Student: The target is the phage gp6-like head-tail connector protein from Bacilli: MNLNEELLPSVKGTLGVTWTHRDKDILEMIDEGIAFLESRASPLYFSFDDKNNVARSSRKLLKEYCRYAWAGTAAYFENDYRSDILNLQITAASFERSRPK

The starting minibinder is: MLSEEEKERRKKIAEKMLEVLEKLYGKEIIKEYYVYPKSENVIIIDGYEVKETKEEAIEVDGKKYIFQIFSKKNEEGEPVLVAEVIKVE

Co-folded model of the target and the binder:
């Protein structure tokens, strides 16, 4: 199962979606959200197998990105979440500093 | 993904920002930094508290980058220095 398919149930939960006929569109939004967040903070982790605070924060922001994209308002996400994106950057920096060499 | 040209440009911007940080706060605070991409270069330095927000400028390839230097707290409540580009002229 690829990462986007792994994340799909969680994102659908955020969107309040139980049907499957638009799963391809939602998978595309997940891909766009990951690319957006990685362009603002890297390295990031998204898998539920990633047991770290970066992954938890990344998944939270991804779900919010997808909520914006679902509403047709993705263009406003970065400004609305500027502080949260900065906090993700701080969390990612702390994680990379604490990693064994 | 960023192109190789964009990665190199951001490296230059970060290097210039680090030079300013070094002059303001000393070499010992610059152990590790993270360049975050595209029009928003952000440098994070763990374990350093900036008491007063400062605004500084650098020039790279004929463009002026204005950045703020301030503190936030990490997840453990510890201070971090943030240097964030806020304007390009």
């Amino acid at each position: 199962m690829n990462l986007n398919e792994e994340l799909l149930p969680s994102v659908k939960g955020t969107l309040g979606v139980t049907w499957t006929h638009r799963d391809k569109d939602i998978l595309e939004m997940i891909d766009e959200g990951i690319a957006f967040l990685e362009s603002r903070a890297s390295p990031l982790y998204f898998s539920f197998d990633d047991k770290n605070n970066v992954a938890r924060s990344s998944r939270k922001l991804l779900k919010e990105y997808c909520r914006y994209a679902w509403a047709g308002t993705a263009a406003y996400f970065e400004n609305d979440y500027r502080s949260d994106i900065l906090n993700l950057q701080i969390t990612a920096a702390s994680f990379e500093r604490s990693r064994p060499k | 993904m960023l192109s190789e040209e964009e990665k190199e440009r951001r490296k230059k911007i970060a290097e210039k920002m680090l030079e300013v940080l070094e002059k303001l706060y000393g070499k010992e605070i610059i152990k590790e930094y993270y360049v975050y991409p595209k029009s928003e270069n952000v440098i994070i330095i763990d374990g350093y508290e900036v008491k007063e927000t400062k605004e500084e400028a650098i020039e790279v390839d004929g463009k002026k980058y204005i950045f703020q230097i301030f503190s936030k707290k990490n997840e453990e409540g510890e201070p971090v220095l943030v240097a964030e580009v806020i304007k390009v002229e």

Tutor: All structures and binding outcomes here come from computation, not measurement.

Student: What's the predicted binding outcome of F70I?

Tutor: A reduction. Binder F70, on strand 4, rests against the target's helical L86. Isoleucine may be too short to fill that space, but this variant can't be placed reliably, so its contacts are unknown.

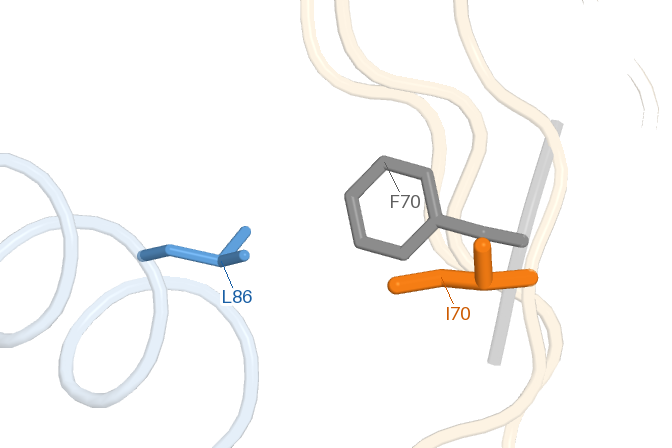
F70I beside target L86, with the old side chain gray, the new one orange and target residues blue. In every panel, a dashed line is a polar contact in that particular model; some don't hold up in repeat predictions, and the text doesn't count them.

Student: Is the K38G, S39G variant predicted to bind more strongly?

Tutor: Yes, and it becomes the incumbent. Neither binder loop position holds a steady target contact before or after, and binder Y36 even loses its hydrogen bond to target Q89's backbone. The contacts don't explain the gain; perhaps the glycines let the loop relax.

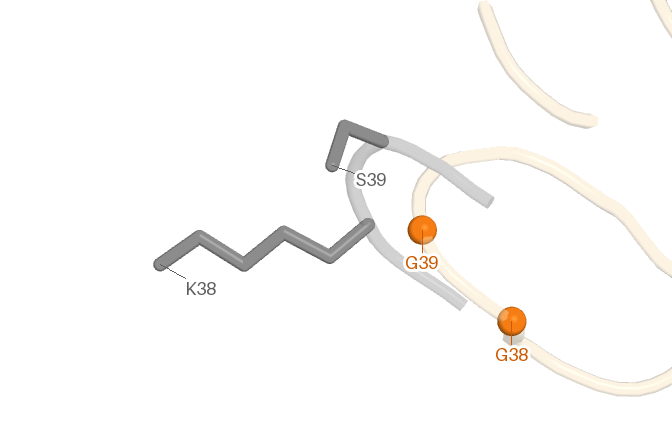
K38G and S39G, with the old binder overlaid on the new pose and no target residue near enough to draw.

Student: Would D46F outcompete the incumbent?

Tutor: Plausibly, by the prediction, so it takes over. On binder strand 2, aspartate hydrogen-bonds to target S94 and forms a salt bridge with R97. Phenylalanine gives up those bonds but lies against A93, S94 and R97, suggesting this helical patch rewards nonpolar cover.

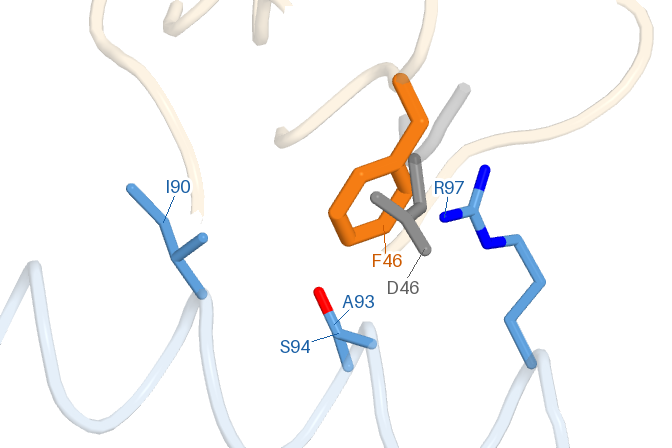
D46F with target I90, A93, S94 and R97.

Student: Can I order I44V with V80H without worrying about losing binding?

Tutor: No, predicted binding drops sharply. Binder I44 on strand 2 and V80 on strand 5 both meet target I90, and I44 also reaches Q89. The variant has no trustworthy pose. Shortening one side chain or making the other polar could spoil that greasy contact.

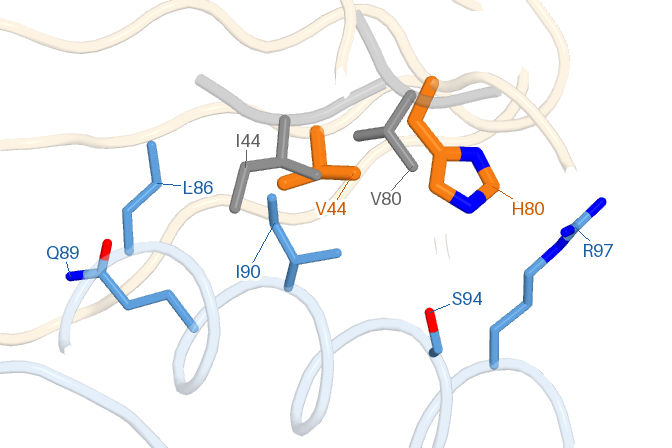
I44V and V80H with target L86, Q89, I90, S94 and R97.

Student: Is G38T with E75S better, worse or the same as the incumbent?

Tutor: Worse, as modelled. Both are binder loop positions. Where glycine only brushes target R82, threonine hydrogen-bonds to Q89, while serine loses glutamate's hydrogen bond to target N53. Either edit could be responsible.

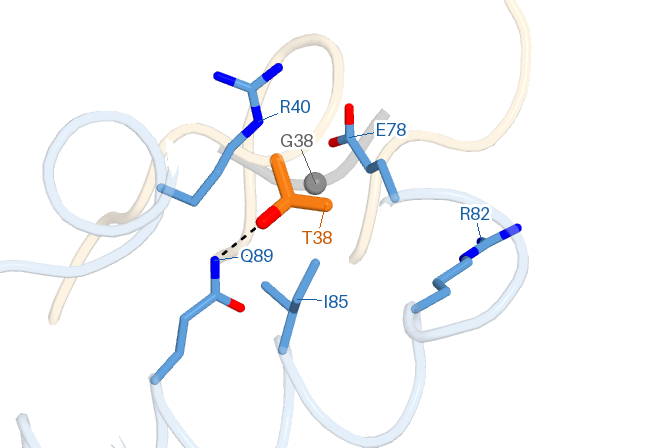
G38T with target R40, E78, R82, I85 and Q89.

Student: What does E32P do to predicted binding?

Tutor: It lowers it. The binder's loop glutamate only grazes target R97, and proline makes no lasting contact. Nearby binder Y34 also slips off R97, so proline's rigid backbone may disturb this edge.

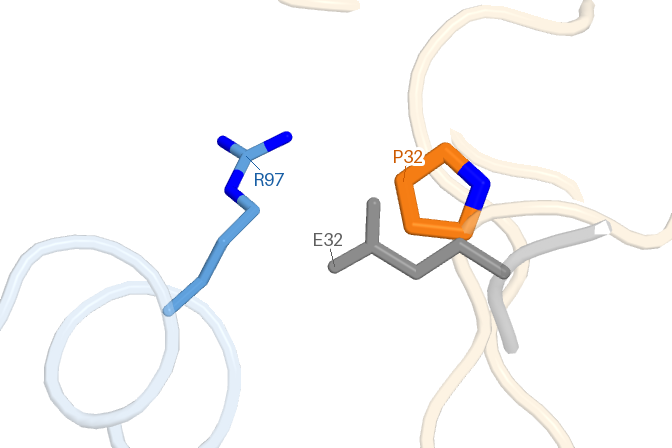
E32P with target R97.

Student: Is the E40R, F46L variant a stronger binder?

Tutor: Yes, predicted to be much stronger, and it is the new incumbent. Binder loop position 40 goes from no steady contact to lying against target R82, despite their like charges. Leucine keeps target A93 and R97 but releases S94, and binder Y34 gains a hydrogen bond to R97's backbone. The credit can't be divided between the edits.

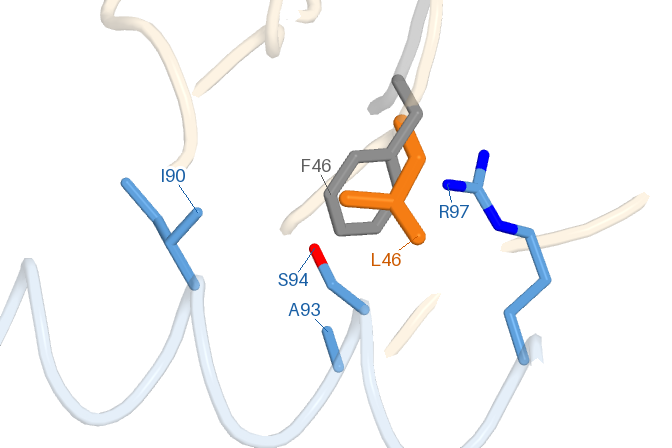
F46L with target I90, A93, S94 and R97.

Student: Would R40M with F70A beat the incumbent for the target?

Tutor: No, it would plausibly lose by a wide margin in the model. Methionine lets go of target R82, and alanine no longer reaches target L86. Either loss could matter.

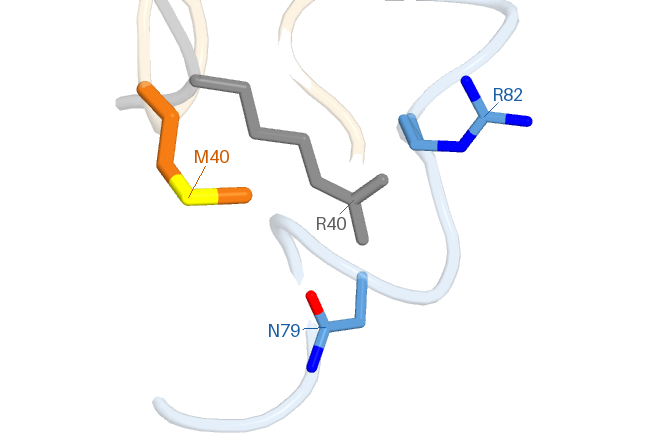
R40M with target N79 and R82.

Student: Can I order L46W and expect to keep binding?

Tutor: No, binding likely falls steeply. Tryptophan adds target S94 to leucine's contacts, but binder N74 loses its hydrogen bond to S94, and binder E78 its salt bridge to target R97. The bulky ring probably crowds its neighbors.

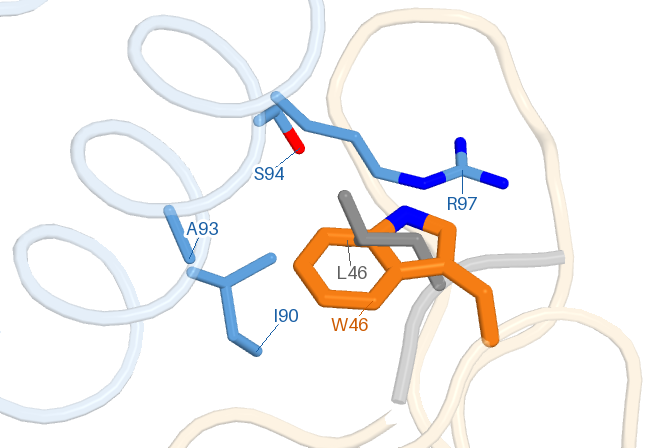
L46W with target I90, A93, S94 and R97.

Student: Does Y34K with E78D come out better, worse or the same?

Tutor: Worse, in the prediction. On binder strand 1, tyrosine covers target A93, E96 and R97. Lysine keeps A93 and pairs with E96's charge, but leaves R97. On strand 5, the shorter aspartate loses its salt bridge to R97 too. Binder E32 picks one up, apparently without compensating.

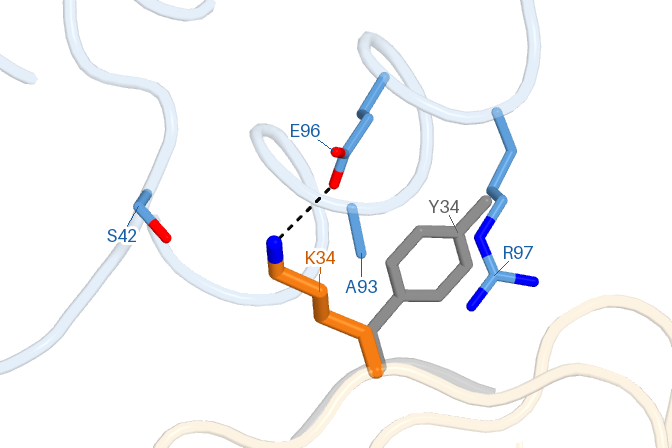
Y34K with target S42, A93, E96 and R97.

Student: What's the computed outcome of V82T?

Tutor: No meaningful shift, so the incumbent stays. On binder strand 5, threonine meets target L86 just as valine does. Their similar branched shapes probably explain why the hydroxyl is tolerated.

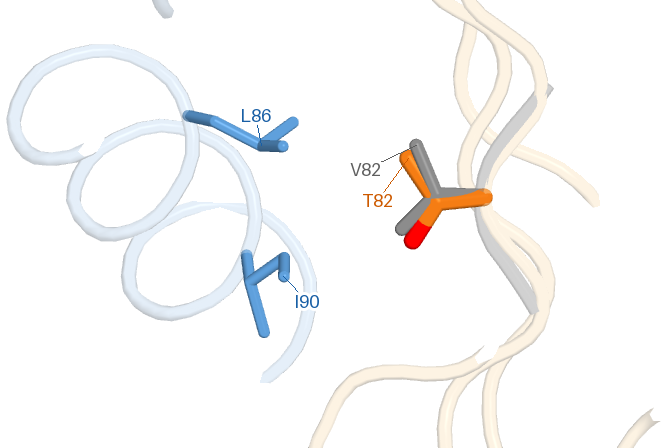
V82T with target L86 and I90.

Student: Does R40L with L46F bind more strongly?

Tutor: No, it's predicted to be far weaker. Leucine at binder position 40 loses target R82. Phenylalanine regains target S94, but binder Y34 loses its hydrogen bond to R97's backbone. Though phenylalanine beats aspartate at 46, it isn't enough in this pairing.

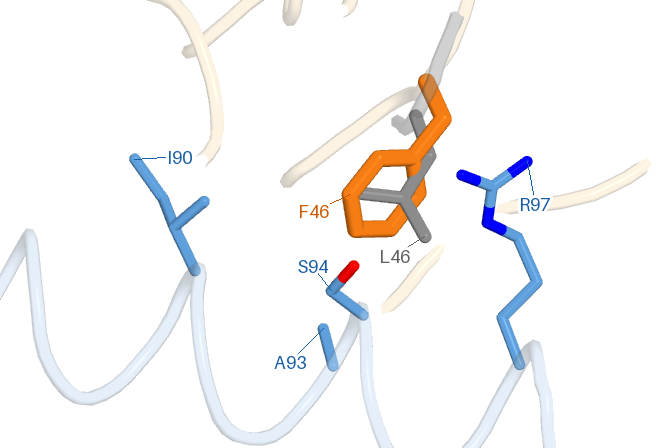
L46F with target I90, A93, S94 and R97.

Student: Would E84A outcompete the incumbent?

Tutor: Plausibly not; the predictions look evenly matched. Alanine removes a salt bridge from binder strand 5 to target R82, so that pairing seems dispensable, perhaps because water competes for both charges.

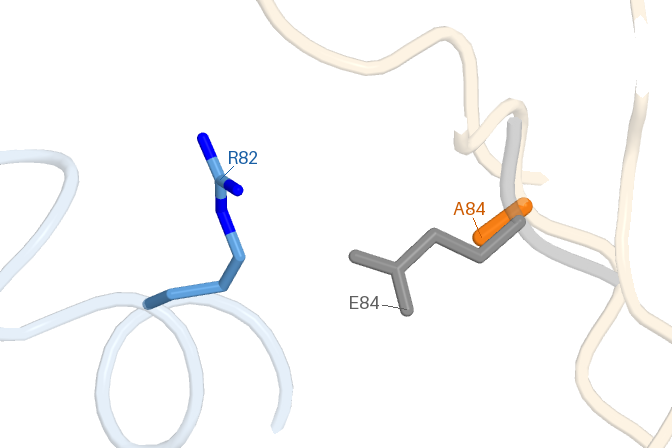
E84A with target R82.

Student: Is R40L with K72E safe to order without losing binding?

Tutor: No, expect a large drop. Binder position 40 again loses target R82. On strand 4, lysine's long chain spans target L86 and I90, whereas glutamate keeps only I90. The cost of each edit is unresolved.

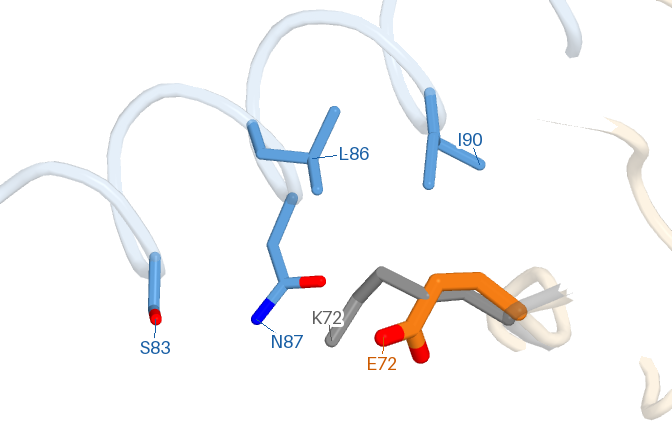
K72E with target S83, L86, N87 and I90.

Student: Can you tell me whether R40D is better, worse or the same?

Tutor: Worse, as computed. Aspartate might seem the natural partner for target R82, yet it makes no steady contact. This lone edit suggests that arginine's reach and flat tip matter more here than opposite charge.

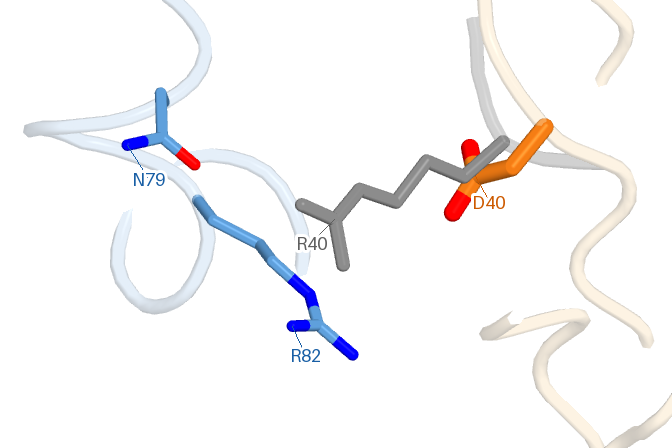
R40D with target N79 and R82.

Student: What's the predicted outcome of G38I with L46F?

Tutor: A reduction. Isoleucine leans on target S39, which glycine only skims, and phenylalanine adds target S94. Meanwhile, binder V42 and I44 lose target Q89 and A93, respectively. Added bulk may shift the sheet, though neither edit is isolated.

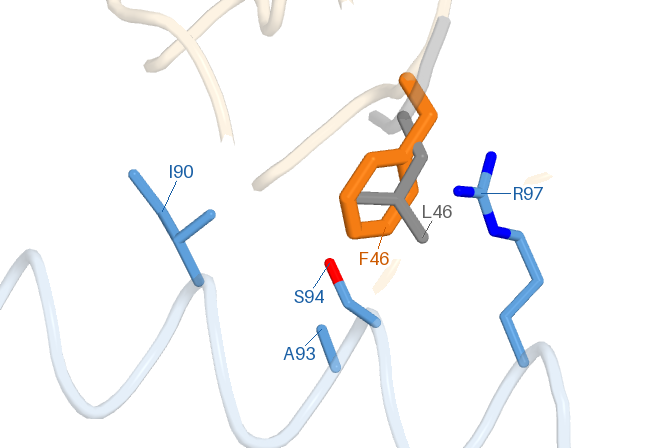
L46F with target I90, A93, S94 and R97.

Student: Is E75R with V82A a stronger binder?

Tutor: No, it's predicted to bind about as well. Arginine stays against target N53 without glutamate's hydrogen bond, and alanine hardly reaches target L86. Both binder positions seem forgiving.

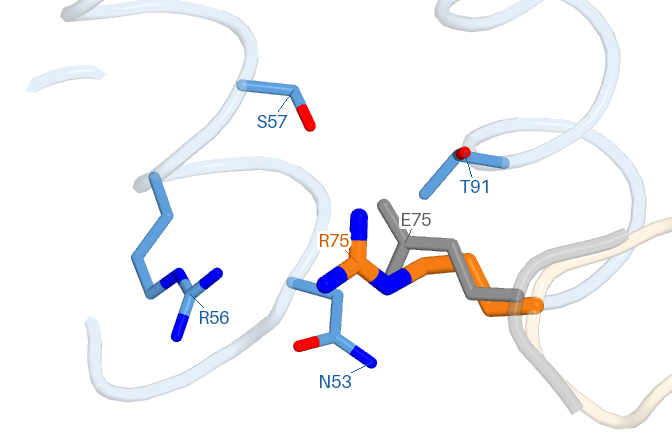
E75R with target N53, R56, S57 and T91.

Student: Would Y36H with F70W win against the incumbent?

Tutor: No, it would plausibly lose heavily, as modelled. On binder strand 1, tyrosine nestles against target R40, A41, S42 and Q89. The smaller histidine loses packing with R40 and S42, plus a hydrogen bond to A93's backbone. Tryptophan keeps target L86, but binder K72 loses it. Either ring could be the poor fit.

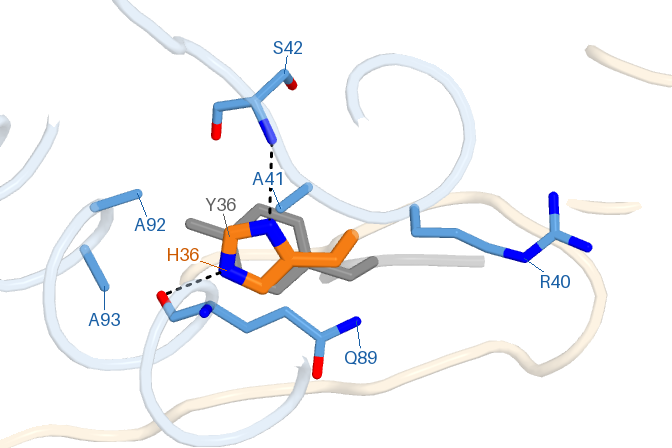
Y36H with target R40, A41, S42, Q89, A92 and A93.

Student: Can I order E75T without worrying about binding?

Tutor: Yes, predicted binding holds steady, and the incumbent remains. Threonine only grazes target N53 and T91, so the binder's hydrogen bond to N53 appears optional.

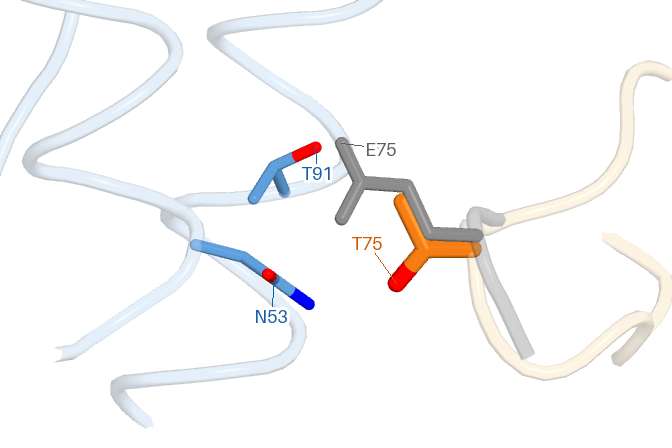
E75T with target N53 and T91.

Student: Which design is best overall?

Tutor: The one carrying K38G, S39G, E40R and D46L, reached through phenylalanine at 46. Its modelled interface is confident, and it is predicted to bind far better than the start: MLSEEEKERRKKIAEKMLEVLEKLYGKEIIKEYYVYPGGRNVIIILGYEVKETKEEAIEVDGKKYIFQIFSKKNEEGEPVLVAEVIKVE

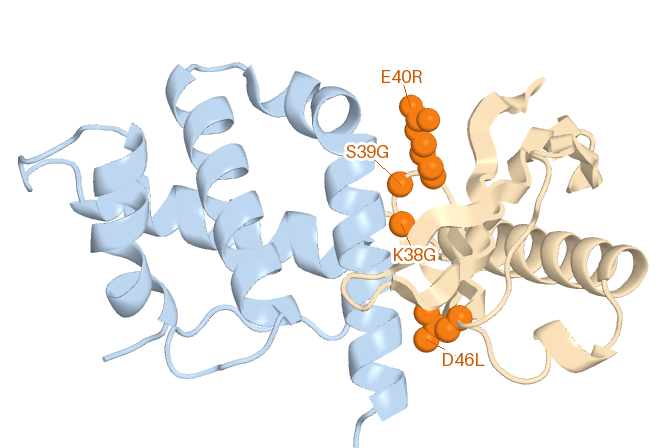
The final complex, with the target pale blue, the binder pale orange and side chains changed from the start as orange spheres.

Student: What does this target want from a binder?

Tutor: The predictions favor a sheet that covers the target's helical face from L86 to R97 with well-sized, largely nonpolar side chains. That means binder F70 and K72 against L86, V80 against I90, and I44 and L46 against A93. Binder Y34 and Y36 supply both rings and hydrogen bonds to the target backbone. They also favor binder R40 beside target R82, and glycines at binder 38 and 39. Much of this rests on paired edits, so individual roles are inferred.

Binder positions 75, 82 and 84 tolerate the changes tried. The predictions argue against proline at 32, aspartate or tryptophan at 46, replacing the binder's R40, and shrinking F70.